Biochemist: How does a nanobody grip a mostly helical surface where greasy side chains lie among charges and small polar groups? Covering the former can mean stripping water from the latter. Our target is a putative pentatricopeptide protein from Rosaceae, possibly a single domain of it.

The target sequence: MQELKIHPTEETFTCMINVYSSLGMFRNITFLWGDMKRNMDNGNLVVSRDLYEYLLLNFVRGGYFERVMEVINYMKEHSMFADKWMYRSEFLKLHKNLYRNLKASEARTYAQRKRLEYVQAFRKWVGID

The starting nanobody: QVQLQESGGGLVQAGDSLRLSCTTSGSLFRFLEMGWFRQAPGEEREFGASIDFADRTKYADSVKGRFTISRDNAKNTVYLQMNSLKAEDTAVYYCAAKFPGRGGRAFNAEYWGQGTQVTVSS

Folding the sequences together gives this model.
Amino acid sequence: MQELKIHPTEETFTCMINVYSSLGMFRNITFLWGDMKRNMDNGNLVVSRDLYEYLLLNFVRGGYFERVMEVINYMKEHSMFADKWMYRSEFLKLHKNLYRNLKASEARTYAQRKRLEYVQAFRKWVGID
Amino acid sequence: QVQLQESGGGLVQAGDSLRLSCTTSGSLFRFLEMGWFRQAPGEEREFGASIDFADRTKYADSVKGRFTISRDNAKNTVYLQMNSLKAEDTAVYYCAAKFPGRGGRAFNAEYWGQGTQVTVSS
């Protein structure tokens, strides 16, 4: 069923991410990331370093730390390295209370415990811990 | 980190043209919204012009028709072409930047340059 090979380009994903970012719709960017991964796996998409970093920025701002760590791992597998200082600064500005609240035993559900794990991994990556 | 460096300011006569440049260091320039603000002595810093990631522009009423903002993503540079300059345009001109996000009608800059002086003599 792929006889008409219509697949989004990097520019297509970039445009959609920009629209969602400008609207604050960060959850929708997680769905786009899912589509991007499928297209990369099929050989239909190559993602630039700039676009990976833009995904990182949006996921940090939206508080999607599982996706942050996933994108970091994809970048590492492609020998791409991010400027950590921007993401460290964004975290400290937007999410410092999140970590404190999760650590102070407010993480009562499985989902909250998993979120704490990813926030802790992110904090190690940016050099806070 | 996003760092901004203005250039192109100077002393000109009324009626002259001048082009300001702002070069951005760091990655992600093509995703930035860029703007120019200005501050006359004793005044508050005021919005002049902005350009978003899709090249949509906005201008303050005081500069419409005389100033043009543009960008060159290959050079990580935004420009402000200032034509028909007036004494009232004398100010320090600041380059400003932000990433996209929800906001009001105002350009809420996240990053600022150090400024470049434009002086228009009569």

Structural biologist: The structures are computed rather than measured, as is every judgment that a change strengthens, weakens or preserves binding. Numbering runs sequentially along each chain, without an antibody scheme. Each candidate is compared with the template, the best design so far.

Initially, the binder's CDR1 sets L28 and F31 against target D50 and Y54. In CDR2, F53 meets target N18. In CDR3, F99 rests on target L57, R61 and M86, and E110 forms a salt bridge with that arginine.

Biochemist: Does the L28V/G101E variant bind more tightly than the starting template?

Structural biologist: No, far less tightly, by prediction. Binder L28 lies against target D50, E53, Y54 and M86, while G101 in CDR3 grazes target S21 and S22. The candidate has no reliable placement, so its contacts are unknown. Shorter valine may lack leucine's reach, but the glutamate could also be responsible.

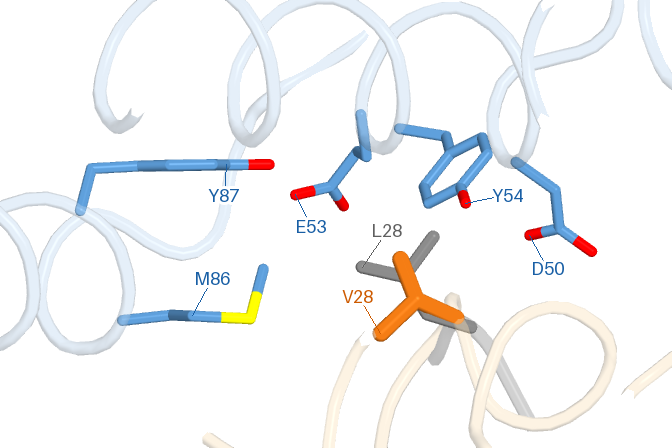
L28V is shown with the old side chain gray, the new one orange, and target D50, E53, Y54, M86 and Y87 blue. These views use one predicted model apiece and draw its polar contacts as dashes; the text goes by what most predictions agree on, which may be fewer bonds.

Biochemist: Does L28M/F53Y make this a better binder?

Structural biologist: No, a far worse one in the model, with no dependable pose. Methionine replaces the branched leucine beside target Y54, and tyrosine adds a hydroxyl to the ring touching target N18. Both changes look conservative, yet either might spoil a close fit.

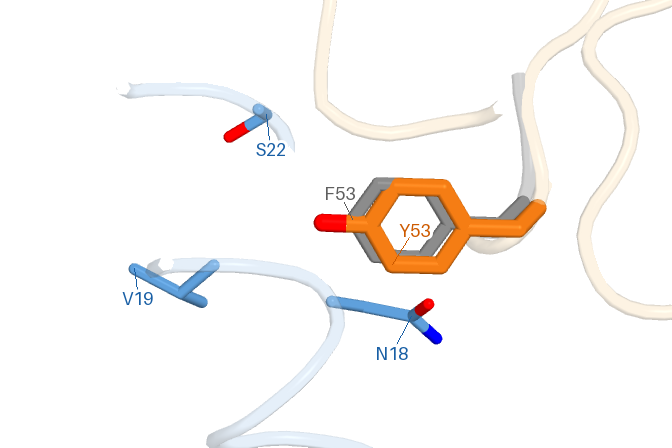
F53Y is shown near target N18, V19 and S22, with the variant laid onto the template's pose.

Biochemist: Is D55G/A106P deleterious to binding?

Structural biologist: No, it is predicted to be neutral. Neither binder position, 55 in CDR2 or 106 in CDR3, steadily touches the target before or after. Binder P100 loses its packing against target S21, apparently at little cost. The template stays.

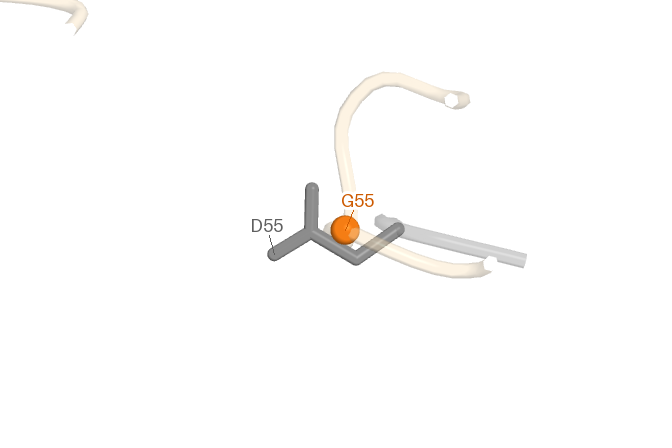
D55G is shown, with no target residue close enough to draw.

Biochemist: What's the binding outcome of A54D/D55G/P100N/G101T?

Structural biologist: A predicted improvement, and this becomes the template. Binder positions 54 and 55 still make no steady contact. N100 only brushes target S21 and S22, where proline sat snugly, but T101 now lies against target F26 and R61 and hydrogen-bonds to R61. Threonine offers both a methyl and a hydroxyl to that mixed patch. It plausibly explains the gain, though the four changes come together.

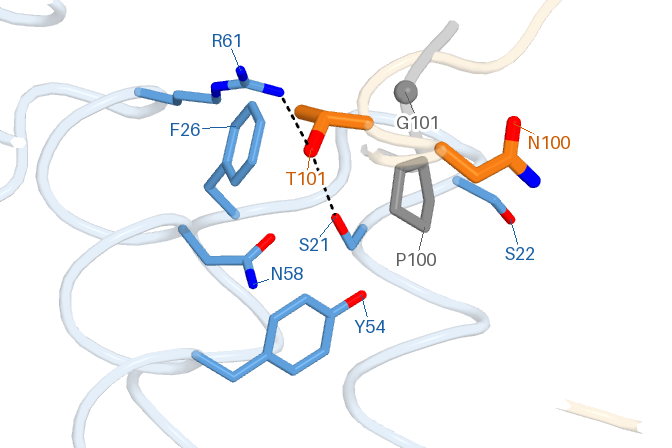
P100N/G101T is shown with target S21, S22, F26 and R61.

Biochemist: Does T101G/R102S bind more tightly than this new template?

Structural biologist: No, it is expected to bind less tightly. In the template, binder R102 leans on target F26 and makes a backbone hydrogen bond with target S21. Now G101 bonds to that backbone, S102 to target R61, and N100 to target N18. Neither changed residue covers target F26, suggesting that hydrogen bonds cannot replace the lost packing.

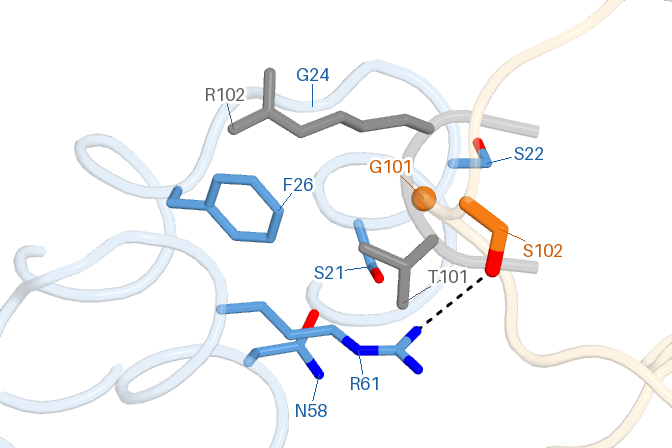
T101G/R102S is shown with target S21, S22, F26 and R61.

Biochemist: Does S27A/L28V make a better binder?

Structural biologist: No, a far worse one is predicted, and its placement is uncertain. Alanine lacks the hydroxyl with which binder S27, in CDR1, bonds to target E53. Valine shortens the side chain lying against target E53 and Y54. L28V has now accompanied two large losses, which casts suspicion on it without isolating it.

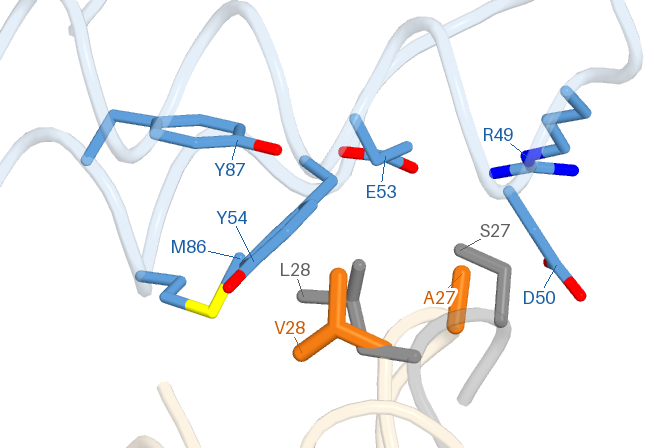
S27A/L28V is shown with target D50, E53, Y54 and M86.

Biochemist: Is N100S/G103A deleterious?

Structural biologist: Yes, deleterious in the prediction. Binder S100, like the asparagine, makes only glancing contacts. G103 in CDR3 has a backbone hydrogen bond with target S22, whereas A103 simply rests against it. Glycine may permit a backbone shape that the bond needs, although the change at 100 could contribute.

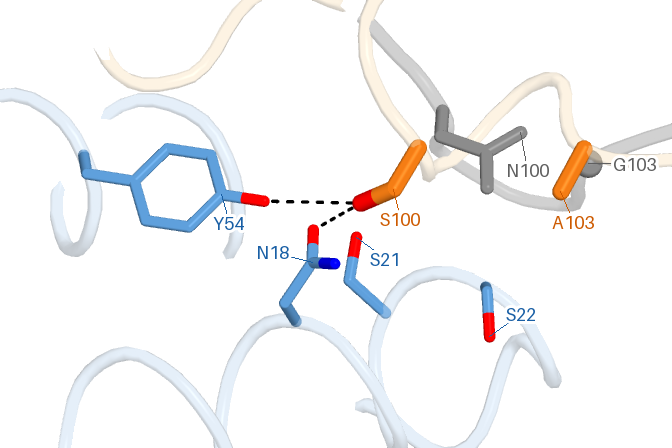
N100S/G103A is shown with target N18, S21, S22 and Y54.

Biochemist: What comes of S27I/F99W/R102D/Y111N?

Structural biologist: A large reduction in computed binding. Binder I27 trades the bond to target E53 for contact with M86. W99 keeps target L57 and M86 but loses R61, and N111 gives up tyrosine's faint touch on target M86 and E90.

Binder D102 forms a salt bridge with target R61 in place of the old S21 and F26 contacts, while binder E110 loses its own bridge to R61. The binder's R30 bridge to target D50 and its Q1 bond to target D83 also disappear. A new charge pair may therefore just displace an existing one.

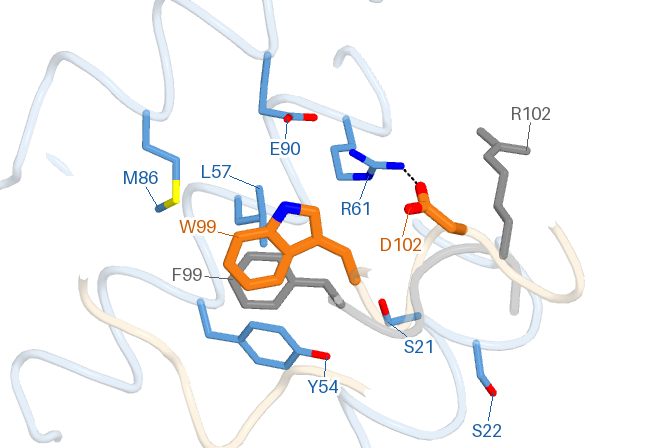
F99W/R102D is shown with target S21, L57, R61 and M86.

Biochemist: Does F31W/E110Q bind more tightly than the template?

Structural biologist: No, far less tightly in the model, which finds no convincing pose. Binder F31 fits among target T14, D50, L51 and Y54, where tryptophan may be too bulky. Glutamine at 110 would ease repulsion from nearby target E90, but cannot form the salt bridge to target R61.

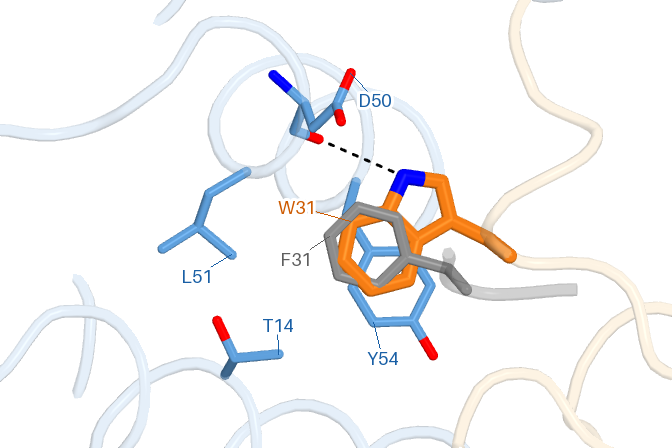
F31W is shown with target T14, D50, L51 and Y54.

Biochemist: Does F31D/N100Q/G103D/E110I improve the binder?

Structural biologist: No, it is predicted to be far worse. Without a trustworthy pose, I can only infer why. A carboxylate replaces the binder's ring at 31, the glycine bonded to target S22 is gone, and isoleucine cannot pair with target R61. The longer amide at 100 cannot be judged separately.

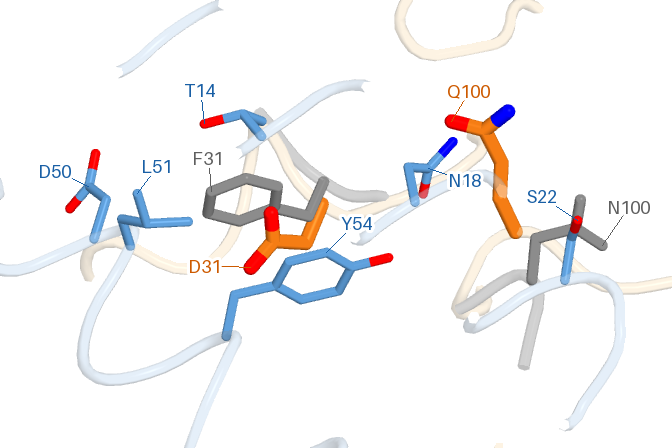
F31D/N100Q is shown near target T14, N18, S22, D50 and Y54, with the variant laid onto the template's pose.

Biochemist: Is T101L/R102S deleterious?

Structural biologist: Yes, strongly so, as computed. Binder L101 touches target R61, but has no hydroxyl to bond with it and misses F26. S102 merely skims target S21, S22 and G24, losing the backbone bond and the F26 contact. The earlier candidate with S102 gains replacement hydrogen bonds, which may explain its smaller loss.

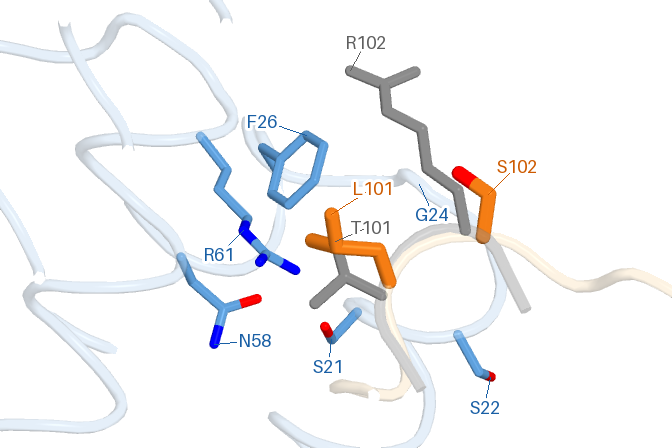
T101L/R102S is shown with target S21, S22, G24, F26 and R61.

Biochemist: What's the binding outcome of F31V/F53N?

Structural biologist: A large predicted reduction, with no reliable pose. The binder loses aromatic rings beside target Y54 and N18. Valine is hydrophobic but probably too small to fill the space at 31, and asparagine offers little nonpolar surface at 53.

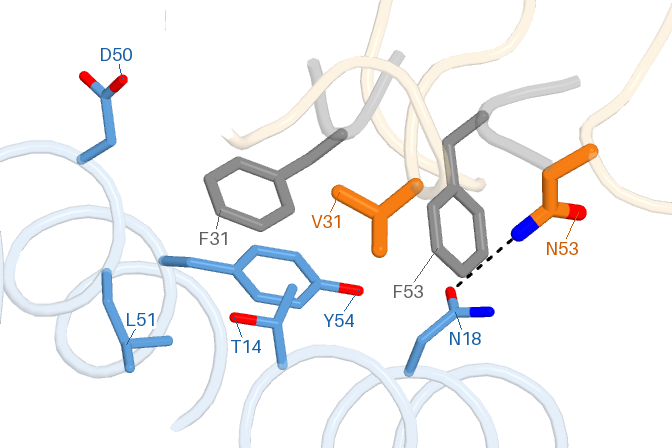
F31V/F53N is shown with target T14, N18, D50, L51 and Y54.

Biochemist: Does D54V/N100P/T101G/A106P bind more tightly than the template?

Structural biologist: No, less tightly, according to the prediction. Binder positions 54 and 106 remain without steady contacts. P100 settles back against target S21 and S22, while G101 only grazes them and leaves target F26 and R61. This reversal supports the idea that the N100/T101 pair drives the earlier gain.

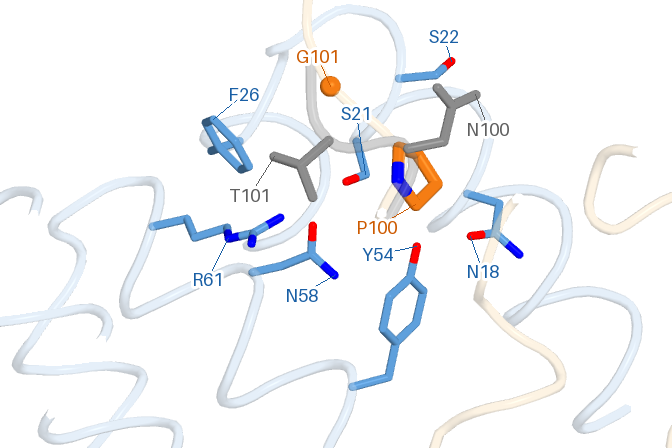
N100P/T101G is shown with target S21, S22, F26 and R61.

Biochemist: Does R30L/F53M make a better binder?

Structural biologist: Yes, in the model it does, and it becomes the template. Binder R30 in CDR1 has salt bridges to target E10 and D50 and a hydrogen bond to S48; leucine exchanges these for packing against D50. M53 keeps the contact with target N18, and binder L28 gains one with target L57. Flexible methionine may fit better, and salt bridges can be worth little once the cost of shedding water is paid. Neither change is isolated.

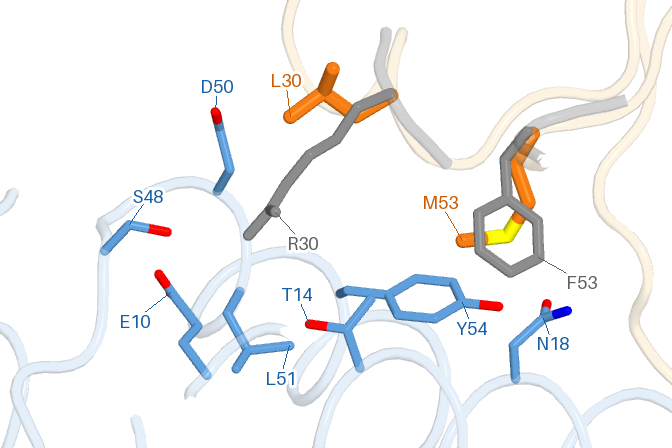
R30L/F53M is shown with target E10, N18, S48 and D50.

Biochemist: Is R102S/G103H deleterious?

Structural biologist: Yes, severely so, by prediction. Binder S102 makes no steady contact and H103 only grazes target S22, so the backbone bonds to target S21 and S22 are gone, along with the arginine's packing against F26. Binder T101, though unchanged, loses target F26 and R61, which suggests that the loop shifts. A new bond from binder N100 to target S21 apparently cannot compensate.

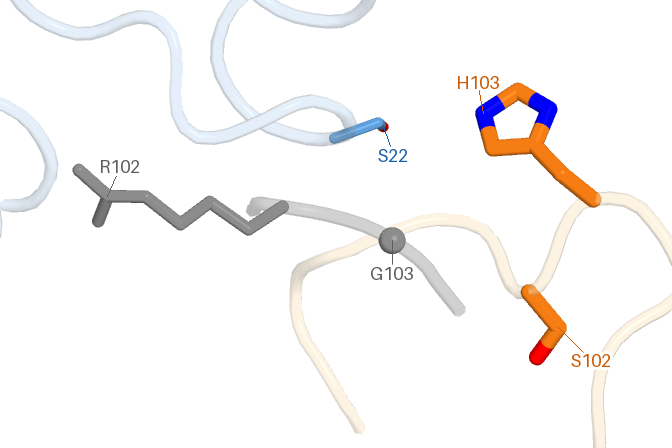
R102S/G103H is shown with target S22, with the template laid onto the candidate's pose.

Biochemist: What's the binding outcome of L30R/D52N?

Structural biologist: A predicted improvement, and both changes are kept. The restored binder R30 only brushes target E10, T14, S48 and D50, where leucine packs against D50, and binder L28 loses target L57. Position 52 in CDR2 has no steady target contact as either residue. The contacts don't explain this gain, though a more positive binder might suit the target's nearby acidic residues.

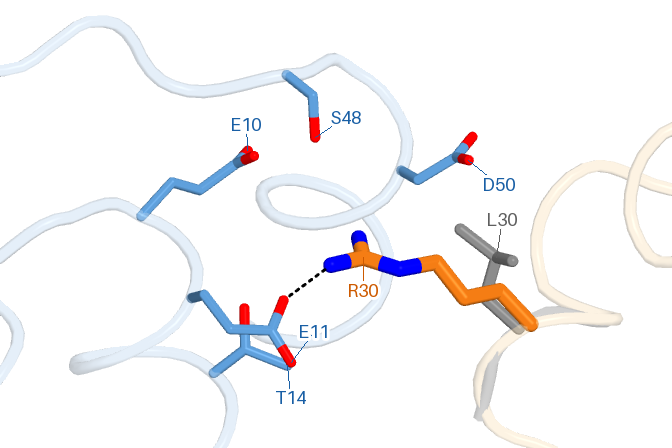
L30R is shown with target E10, E11, T14, S48 and D50.

Biochemist: Which design comes out best overall?

Structural biologist: That last candidate, which carries D52N/F53M/A54D/D55G/P100N/G101T relative to the start. It is predicted to bind far better than the starting nanobody, and its interface is modelled with confidence.

The final nanobody: QVQLQESGGGLVQAGDSLRLSCTTSGSLFRFLEMGWFRQAPGEEREFGASINMDGRTKYADSVKGRFTISRDNAKNTVYLQMNSLKAEDTAVYYCAAKFNTRGGRAFNAEYWGQGTQVTVSS

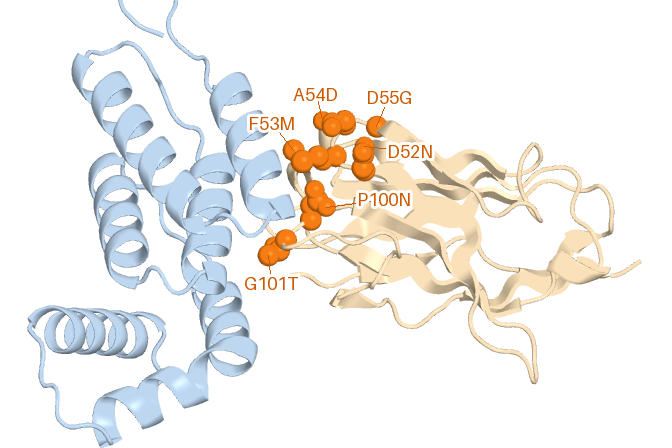
The whole final complex is shown with the target pale blue, the binder pale orange, and the side chains that differ from the start as orange spheres.

Biochemist: So what does this target want from a binder?

Structural biologist: The predictions favor closely fitted nonpolar side chains: binder L28 and F31 against target Y54, F99 against target L57, R61 and M86, and methionine at 53 beside target N18. Around them, binder S27 offers a hydroxyl to target E53, and E110 a carboxylate to target R61. In CDR3, they favor threonine at 101, which both packs and hydrogen-bonds at the target's F26 and R61 patch, followed by R102 and G103, whose backbones pair with target S21 and S22.

Because the changes come in groups, individual preferences remain inferences. Still, the predictions argue against resizing binder positions 28, 31 or 99, putting polar groups at 53, adding a side chain at 103, or removing the charge at 110. They also disfavor giving up the packing on target F26 for a new hydrogen bond or salt bridge.